Student: The target is a helix-turn-helix DNA binding domain protein from Birdsnestvirus, possibly just one domain of it: MPTPSHRAIASHVINADKPITSRTGASRAAKARQTLATAEAILSGNGQTGAAMSCREVINRINRQLKVYYEAERDRMAAQR

The starting binder is a nanobody of 116 residues: EVQLVESGGGLVQAGGSLGLSCSASGLNLGDYSSGWYRQAPGKQREFVARIFPFGVTLYADTVKGRFTISRDNAKNTVYLQMNSLKPEDTAVYYCSSEDLFGEEYWGQGTLVTVSS

In silico complex, binder last:
């Protein structure tokens, strides 16, 4: 019996491969990451290691996009100084 | 209601060290950028350091290598460790943080006096 994959959940909330270009986008990505982290912990505890790893993969993509966004914010602030 | 409260200011001799803290309520510091500014008597407020999510940081050139900004998300507190202090570091130090909408909030400030 298939369970909803956390890849599908992440696609519904945010596209993990899409660049983050706004403050609102960053906030939504951070919330999606938190939801996935919770799901990863539950799946790991249930022995569903493949599904947990899929959550971690999406989390890693979100973290890379968020870091890029905040590095751009830092660079924008540095240029205004 | 957002409140930022600085602490840790005081009198310190040149070459010394001092740690500042800024505790926040009504705002989660780990979600947004926050930082430190300072204002010496009769001068304009100037940027000191800022920390962004994921540990991204920015320092003013005048403090780079001597000051370290950090954040403890569990305590909702941002810190400024100041080493190798100079008399020109004497100022009122202000904590600041932005919210989701980019609005900036400020604390009341804490005085740091560096004597020679």
């Amino acid at each position: 019996m298939p369970t909803p994959s956390h890849r599908a959940i992440a696609s519904h909330v945010i596209n993990a491969d899409k660049p983050i270009t706004s403050r609102t986008g960053a906030s939504r990505a951070a919330k999606a990451r938190q939801t996935l982290a919770t799901a990863e912990a539950i799946l790991s505890g249930n022995g569903q290691t493949g599904a947990a790893m899929s959550c971690r993969e999406v989390i890693n993509r979100i973290n890379r996009q968020l870091k890029v966004y905040y590095e751009a914010e830092r660079d924008r602030m540095a240029a205004q100084r | 209601e957002v409140q930022l409260v600085e602490s840790g200011g005081g009198l310190v001799q040149a070459g010394g060290s001092l740690g500042l803290s800024c505790s926040a309520s009504g705002l989660n510091l780990g979600d947004y950028s926050s930082g430190w500014y300072r204002q010496a008597p009769g001068k304009q407020r100037e940027f000191v350091a800022r920390i962004f999510p994921f540990g991204v940081t920015l320092y003013a050139d005048t403090v780079k290598g001597r000051f370290t900004i950090s954040r403890d998300n569990a305590k909702n507190t941002v810190y400024l460790q100041m080493n190798s202090l100079k008399p020109e570091d004497t100022a009122v130090y202000y904590c600041s943080s932005e919210d989701l909408f980019g609005e900036e909030y400020w604390g009341q400030g804490t005085l740091v006096t560096v004597s020679s």

Numbering runs sequentially along each chain, with no antibody scheme. How does the nanobody sit?

Tutor: Every structure and binding change here is a computed prediction, not a measurement. The binder's CDR2 loop lies against a target helix. Phe52 packs on the target's Tyr70, Glu73 and Arg74, Pro53 on its Tyr70, and Phe54 on its Asn63 and Leu66. Binder Val56 meets target Glu71 and Arg74, Leu58 covers target Arg74, Met77 and Ala78, and Arg50 rests on target Met77.

From the binder's framework, Tyr37 hydrogen-bonds to target Arg81, and Phe47 touches target Met77 and Arg81. In CDR3, Glu98 forms a salt bridge with target Arg23. Each candidate mutates the working design, meaning the best binder so far.

Student: Does Pro53→Phe with Leu58→Met bring about stronger binding than the starting design's?

Tutor: No, predicted binding weakens greatly. Pro53 sits against target Tyr70 and Leu58 against target Arg74, Met77 and Ala78, but the candidate cannot be placed reliably. Losing proline's rigidity or leucine's branched shape could be responsible; the pair does not separate them.

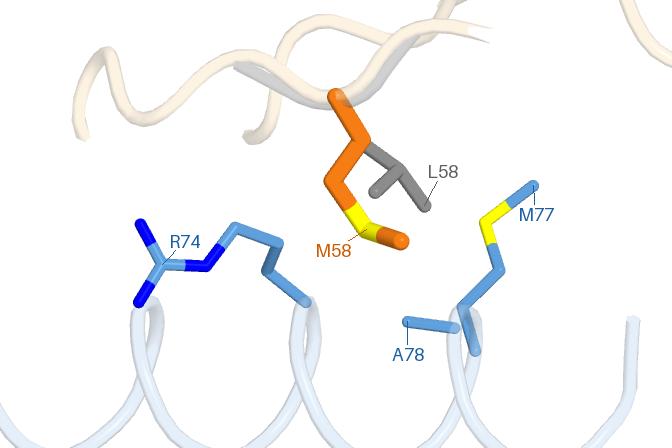
Leu58→Met overlaid on the earlier pose, with the old side chain gray, the new one orange, and target Arg74, Met77 and Ala78 blue. These views use one predicted model apiece and draw its polar contacts as dashes; the text goes by what most predictions agree on, which may be fewer bonds.

Student: How would you characterise the binding outcome of Phe52→Gln?

Tutor: Severely impaired, in the prediction. Phenylalanine lays a flat ring against target Tyr70, Glu73 and Arg74. Glutamine yields no dependable pose, and its flexible, polar side chain probably cannot replace that broad nonpolar surface.

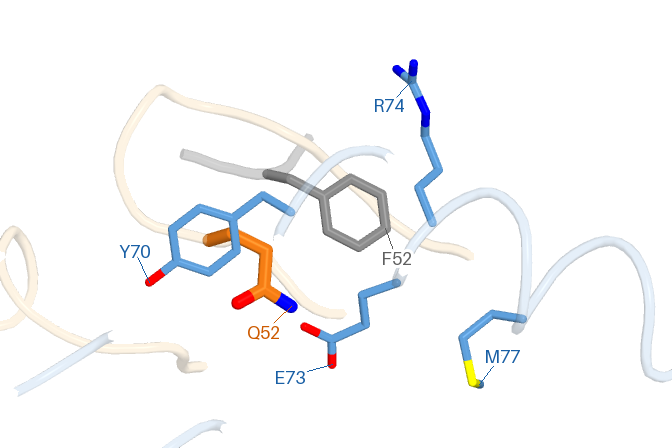
Phe52→Gln beside target Tyr70, Glu73, Arg74 and Met77.

Student: Classify the effect of Phe54→Gly with Val56→Ser on affinity: enhancing, neutral or detrimental?

Tutor: Detrimental to predicted affinity, and the new contacts are uncertain. Glycine removes the ring lying on target Asn63 and Leu66, while serine offers less nonpolar surface to target Glu71 and Arg74. Either loss could loosen the loop's fit.

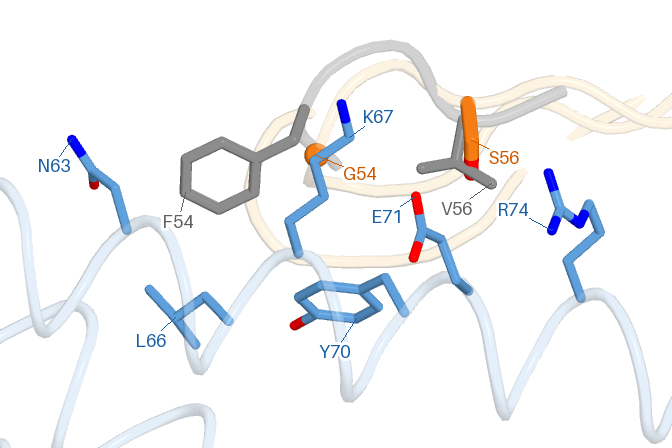
Phe54→Gly and Val56→Ser on the earlier pose, near target Asn63, Leu66, Glu71 and Arg74.

Student: Judge the Phe52→Val candidate: does binding drop?

Tutor: Yes, it is predicted to drop sharply, with no trustworthy placement. Valine is hydrophobic but short, and probably cannot span target Tyr70, Glu73 and Arg74 as the ring does. Nonpolar character alone seems insufficient here.

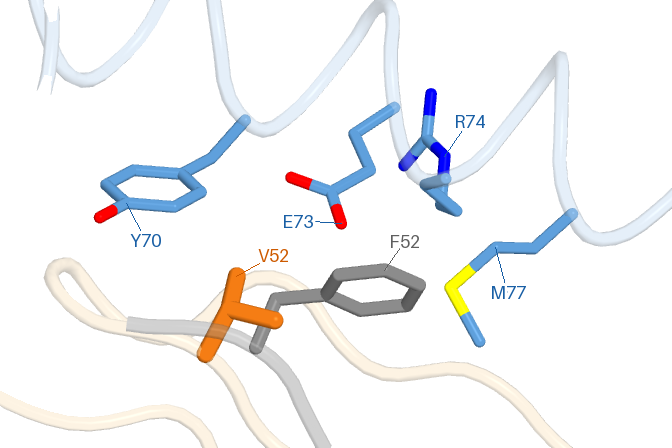
Phe52→Val among target Tyr70, Glu73, Arg74 and Met77.

Student: Categorise Leu58→Tyr: affinity-enhancing, affinity-reducing or affinity-neutral?

Tutor: Affinity-reducing, as modelled. Leucine fits against target Arg74, Met77 and Ala78. The tyrosine's position is unresolved, but a longer, rigid ring ending in a hydroxyl may suit that patch less well.

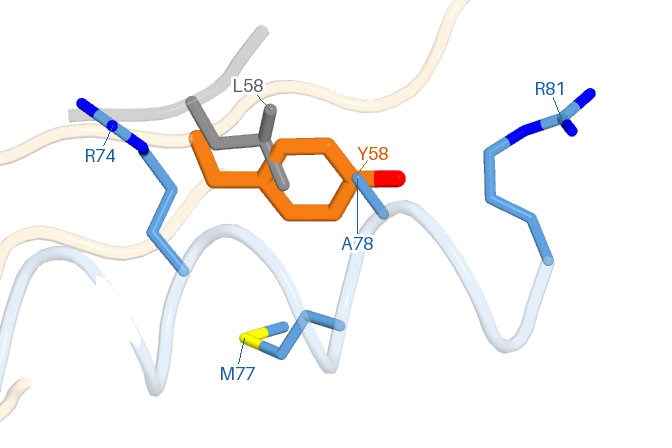
Leu58→Tyr with target Arg74, Met77, Ala78 and Arg81.

Student: Would Phe52→Gly with Leu100→Phe leave the nanobody binding any differently?

Tutor: Yes, it is expected to bind far more weakly, and no clear pose emerges. Glycine strips away the side chain facing target Tyr70, Glu73 and Arg74, whereas binder Leu100 only grazes target Arg23 and Ser27. The earlier Phe52 mutations make the missing ring the likelier cause, though Phe100 may contribute.

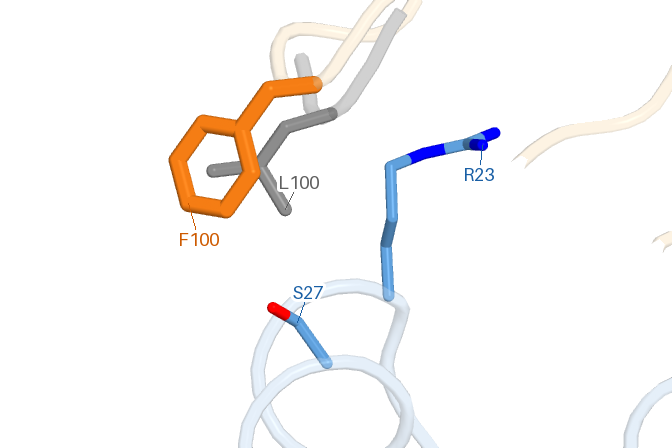
Leu100→Phe superimposed on the earlier pose, beside target Arg23 and Ser27.

Student: Does Phe52→Ile with Phe54→Asn strengthen binding over the working design?

Tutor: No, computed binding is much weaker, with no settled arrangement. The two rings cover the target helix from Asn63 to Arg74. Isoleucine lacks a flat face and asparagine is small and polar, so much of that packing is plausibly lost.

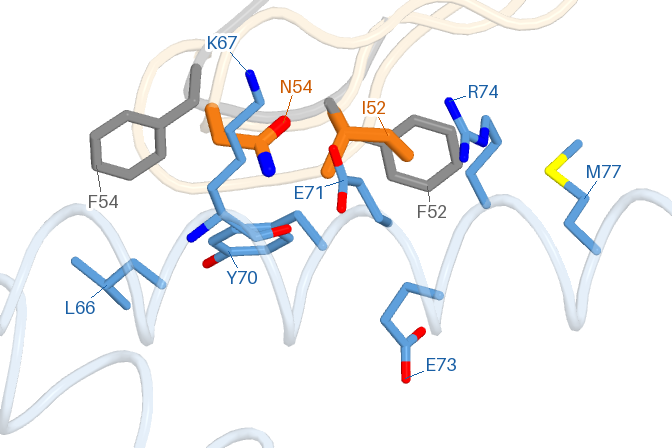
Phe52→Ile and Phe54→Asn on the earlier pose, along target Leu66, Tyr70, Glu73 and Arg74.

Student: Characterise the outcome of Val56→Lys.

Tutor: Greatly impaired binding is predicted. Valine packs against target Glu71 and Arg74. Lysine might seem a partner for the glutamate, but it also brings a long, positive side chain near the arginine. Repulsion or crowding is possible, though there is no reliable pose to check.

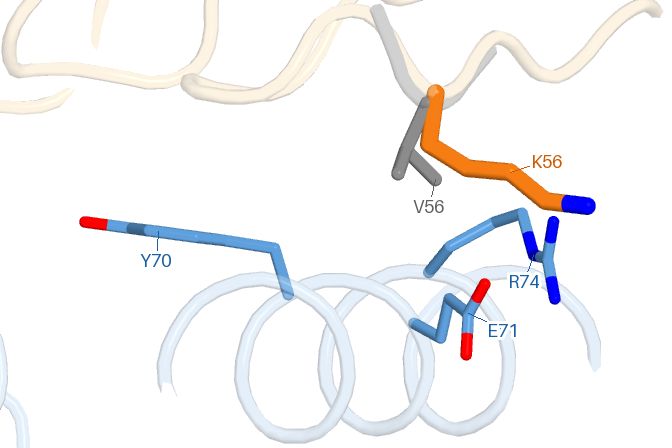
Val56→Lys overlaid on the earlier pose, near target Tyr70, Glu71 and Arg74.

Student: Is Glu98→Gln with Leu100→Asp enhancing, neutral or detrimental?

Tutor: Detrimental, by the prediction. Glutamine lacks the charge behind the salt bridge to target Arg23, and aspartate puts a charge where leucine brushes target Arg23 and Ser27. The geometry is uncertain, but the relocated acid apparently does not make up for what is removed.

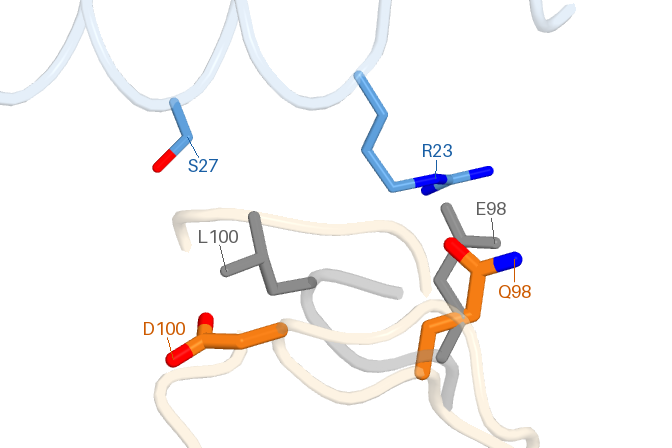
Glu98→Gln and Leu100→Asp on the earlier pose, with target Arg23 and Ser27.

Student: Judge Asp31→Glu with Phe54→Tyr: does binding fall?

Tutor: No, predicted binding holds about steady. Either acid at binder position 31, in CDR1, only skims target Tyr70. Tyr54 keeps the packing on target Asn63 and Leu66 and adds its Lys67 and Tyr70. Binder Val56 also reaches target Tyr70, and Asp99 gains a backbone hydrogen bond to target Arg23. These conservative mutations seem tolerated, but the extra contacts bring no clear advantage, so the starting sequence remains the working design.

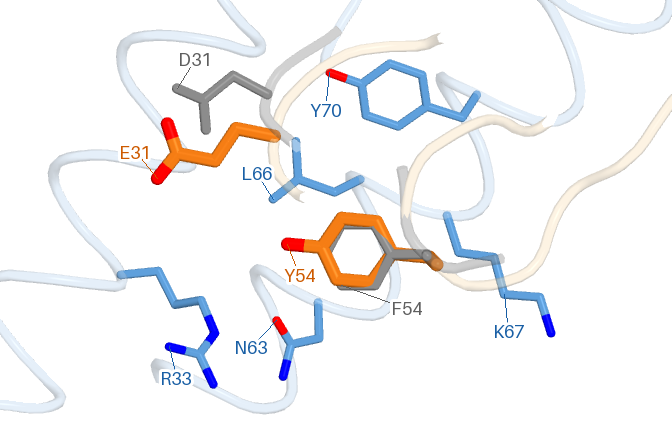
Asp31→Glu and Phe54→Tyr with target Arg33, Asn63, Leu66, Lys67 and Tyr70.

Student: How would you categorise Ser34→Thr with Val56→Pro for affinity?

Tutor: Affinity-enhancing in the model, so both enter the working design. Binder position 34 has no steady target contact before or after, and proline keeps valine's packing on target Glu71 and Arg74. The contacts change elsewhere: binder Phe52 reaches target Met77, while Thr57 and Asp99 gain backbone hydrogen bonds to target Arg74 and Arg23, respectively. Binder Phe47 leaves target Met77, and Leu58 leaves target Arg74. The loops may be settling differently, but neither mutation can take sole credit.

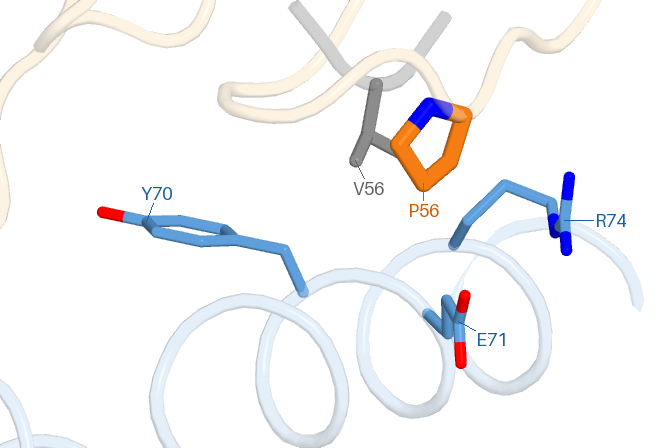
Val56→Pro against target Tyr70, Glu71 and Arg74.

Student: Would Pro53→Ser bind any differently from this new working design?

Tutor: Yes, far more weakly, according to the prediction. Proline touches target Tyr70 and restricts the backbone between the binder's Phe52 and Phe54. Serine gives no convincing pose, perhaps because it sacrifices both the packing and the restraint.

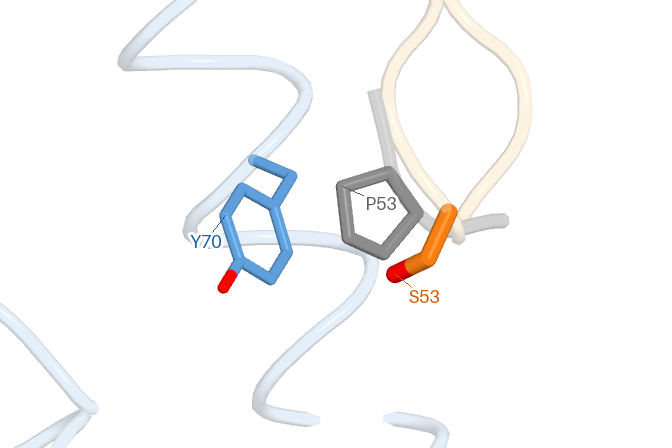
Pro53→Ser superimposed on the earlier pose, beside target Tyr70.

Student: Does Pro53→Ala bring stronger binding?

Tutor: No, modelled binding weakens greatly, and the placement is again uncertain. Alanine could offer target Tyr70 a small nonpolar group, so serine's polarity is unlikely to be the whole problem. Both results suggest that proline's ring itself matters.

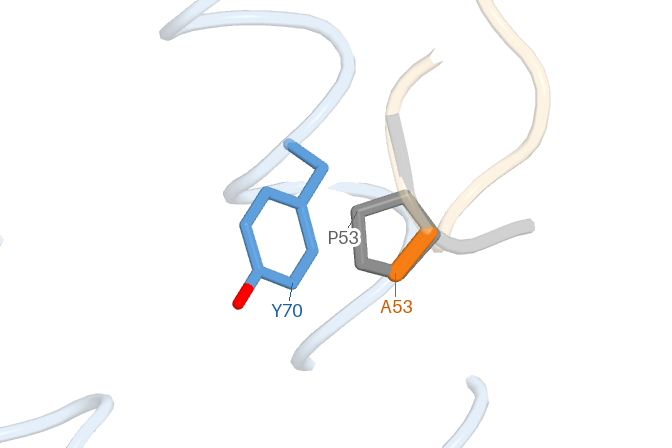
Pro53→Ala on the earlier pose, next to target Tyr70.

Student: Characterise the binding outcome of Phe54→Trp.

Tutor: Heavily impaired, as computed. In the working design, Phe54 nestles against target Asn63, Leu66, Lys67 and Tyr70, while the tryptophan candidate has no secure pose. Since tyrosine is tolerated in an earlier pair, this site may accommodate a single ring but not a fused double one.

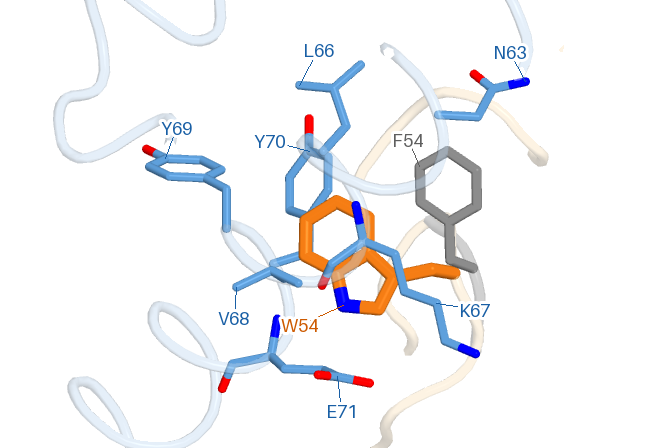
Phe54→Trp overlaid on the earlier pose, among target residues including Asn63, Leu66, Lys67 and Tyr70.

Student: Classify Asp31→Trp with Phe101→Tyr: enhancing, neutral or detrimental?

Tutor: Detrimental to expected affinity. In the working design, binder Asp31 forms a salt bridge with target Arg33, which tryptophan replaces with simple packing. Either ring at binder position 101 lies on target Ser27 and Lys31. The lost charge pair is a plausible cause, although the added hydroxyl cannot be ruled out.

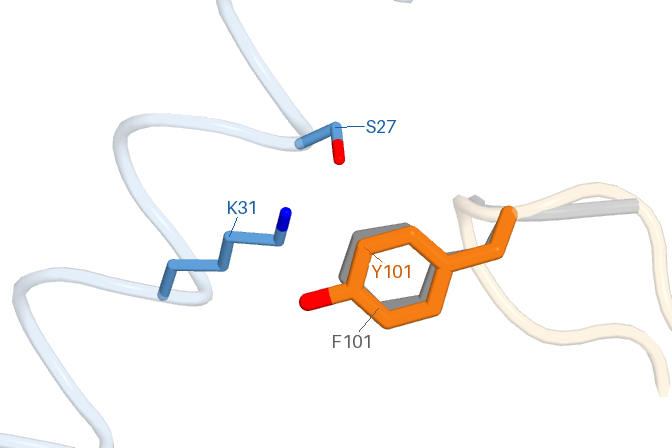
Phe101→Tyr beside target Ser27 and Lys31.

Student: Judge the Pro56→Ile candidate: does binding drop?

Tutor: No, predicted binding climbs, and Ile56 joins the working design. It retains target Glu71 and Arg74 and adds target Tyr70, while binder Leu58 regains target Arg74. The backbone hydrogen bonds from binder Thr57 and Asp99 disappear, as does Phe101's packing on target Ser27. Fuller nonpolar packing on the helix may outweigh those losses, since even charged target residues have carbon stems to pack against.

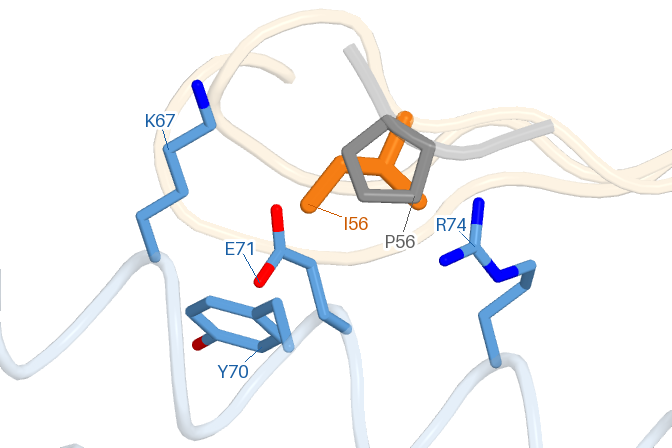
Pro56→Ile with target Lys67, Tyr70, Glu71 and Arg74.

Student: Categorise Gly102→Ser with Glu103→Asn: does it enhance affinity, reduce it or neither?

Tutor: It enhances predicted affinity, and both mutations are carried forward. Binder position 102 still only brushes target Arg23, and 103 still makes no lasting contact, so direct contacts explain little. However, binder Asp99 recovers its backbone hydrogen bond to target Arg23. Replacing a flexible glycine or removing a charge from this acidic loop might favor that arrangement.

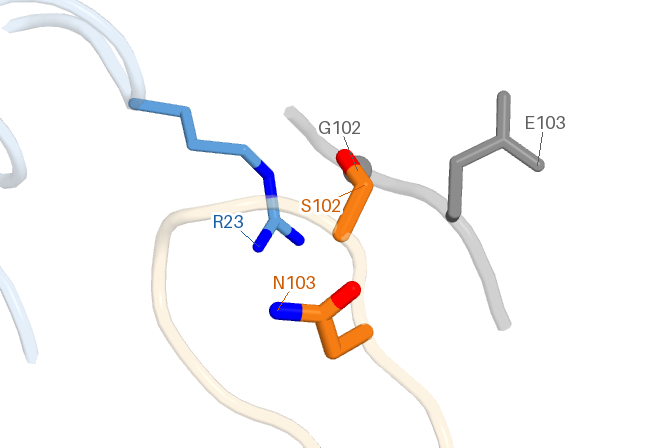
Gly102→Ser and Glu103→Asn with target Arg23.

Student: Would Leu58→Ile with Tyr59→Phe change how strongly the nanobody binds?

Tutor: Yes, it is predicted to bind much more weakly. Yet Ile58 still meets target Arg74, Met77 and Ala78. Binder position 59, previously without a steady contact, gains a backbone hydrogen bond to target Arg81, and Phe47 regains target Met77. The contacts do not explain this decline.

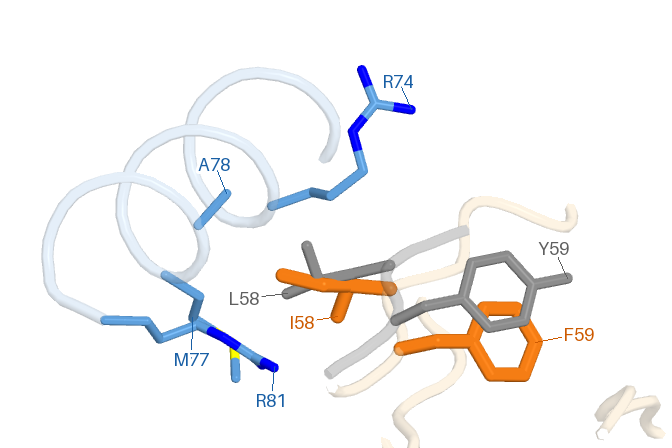
Leu58→Ile and Tyr59→Phe near target Arg74, Met77, Ala78 and Arg81.

Student: Does Ile56→Asn with Leu58→Val give stronger binding than the working design?

Tutor: No, computed binding falls steeply, with no dependable pose. Together, Ile56 and Leu58 cover target Tyr70, Glu71, Arg74, Met77 and Ala78. Making one polar and shortening the other probably erodes that hydrophobic surface.

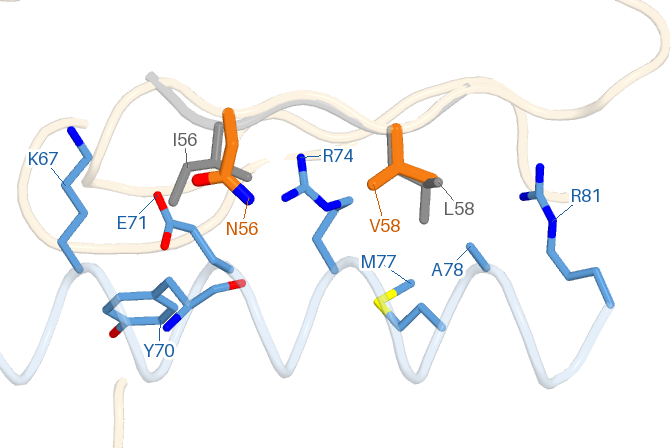
Ile56→Asn and Leu58→Val on the earlier pose, along target Tyr70, Glu71, Arg74, Met77 and Ala78.

Student: Which design comes out best overall?

Tutor: The one carrying Ser34→Thr, Val56→Ile (by way of proline), Gly102→Ser and Glu103→Asn: EVQLVESGGGLVQAGGSLGLSCSASGLNLGDYSTGWYRQAPGKQREFVARIFPFGITLYADTVKGRFTISRDNAKNTVYLQMNSLKPEDTAVYYCSSEDLFSNEYWGQGTLVTVSS

It is predicted to bind far better than the start, with moderate confidence in the modelled interface.

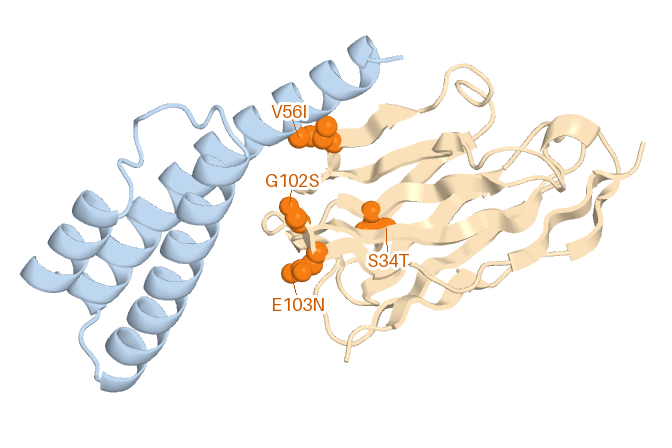
The whole final complex, with the target pale blue, the binder pale orange, and side chains that differ from the start as orange spheres.

Student: What does this target want from a binder?

Tutor: The predictions favor a closely fitted, nonpolar CDR2 along the target helix from Asn63 to Ala78, centered on its Tyr70 and Arg74. In the binder, that means phenylalanine at 52, proline at 53, a single aromatic ring at 54, isoleucine at 56 and leucine at 58. Binder Arg50 and Phe47 extend the surface to target Met77 and Arg81.

On the second patch, they favor an acidic Glu98 and the backbone of Asp99 engaging target Arg23. Binder Leu100 now packs on target Ala26, Ser27 and Tyr70, and Phe101 on target Ser27 and Lys31. The binder's Thr34, Ser102 and Asn103 may help indirectly, though none is tested alone.

The predictions argue against replacing Phe52 or Pro53, and against tryptophan at 54, lysine at 56 or tyrosine at 58. Less directly, paired mutations caution against small or polar residues in place of Phe54's ring or Ile56, other replacements for Leu58, and removing the binder's acids at 31 and 98.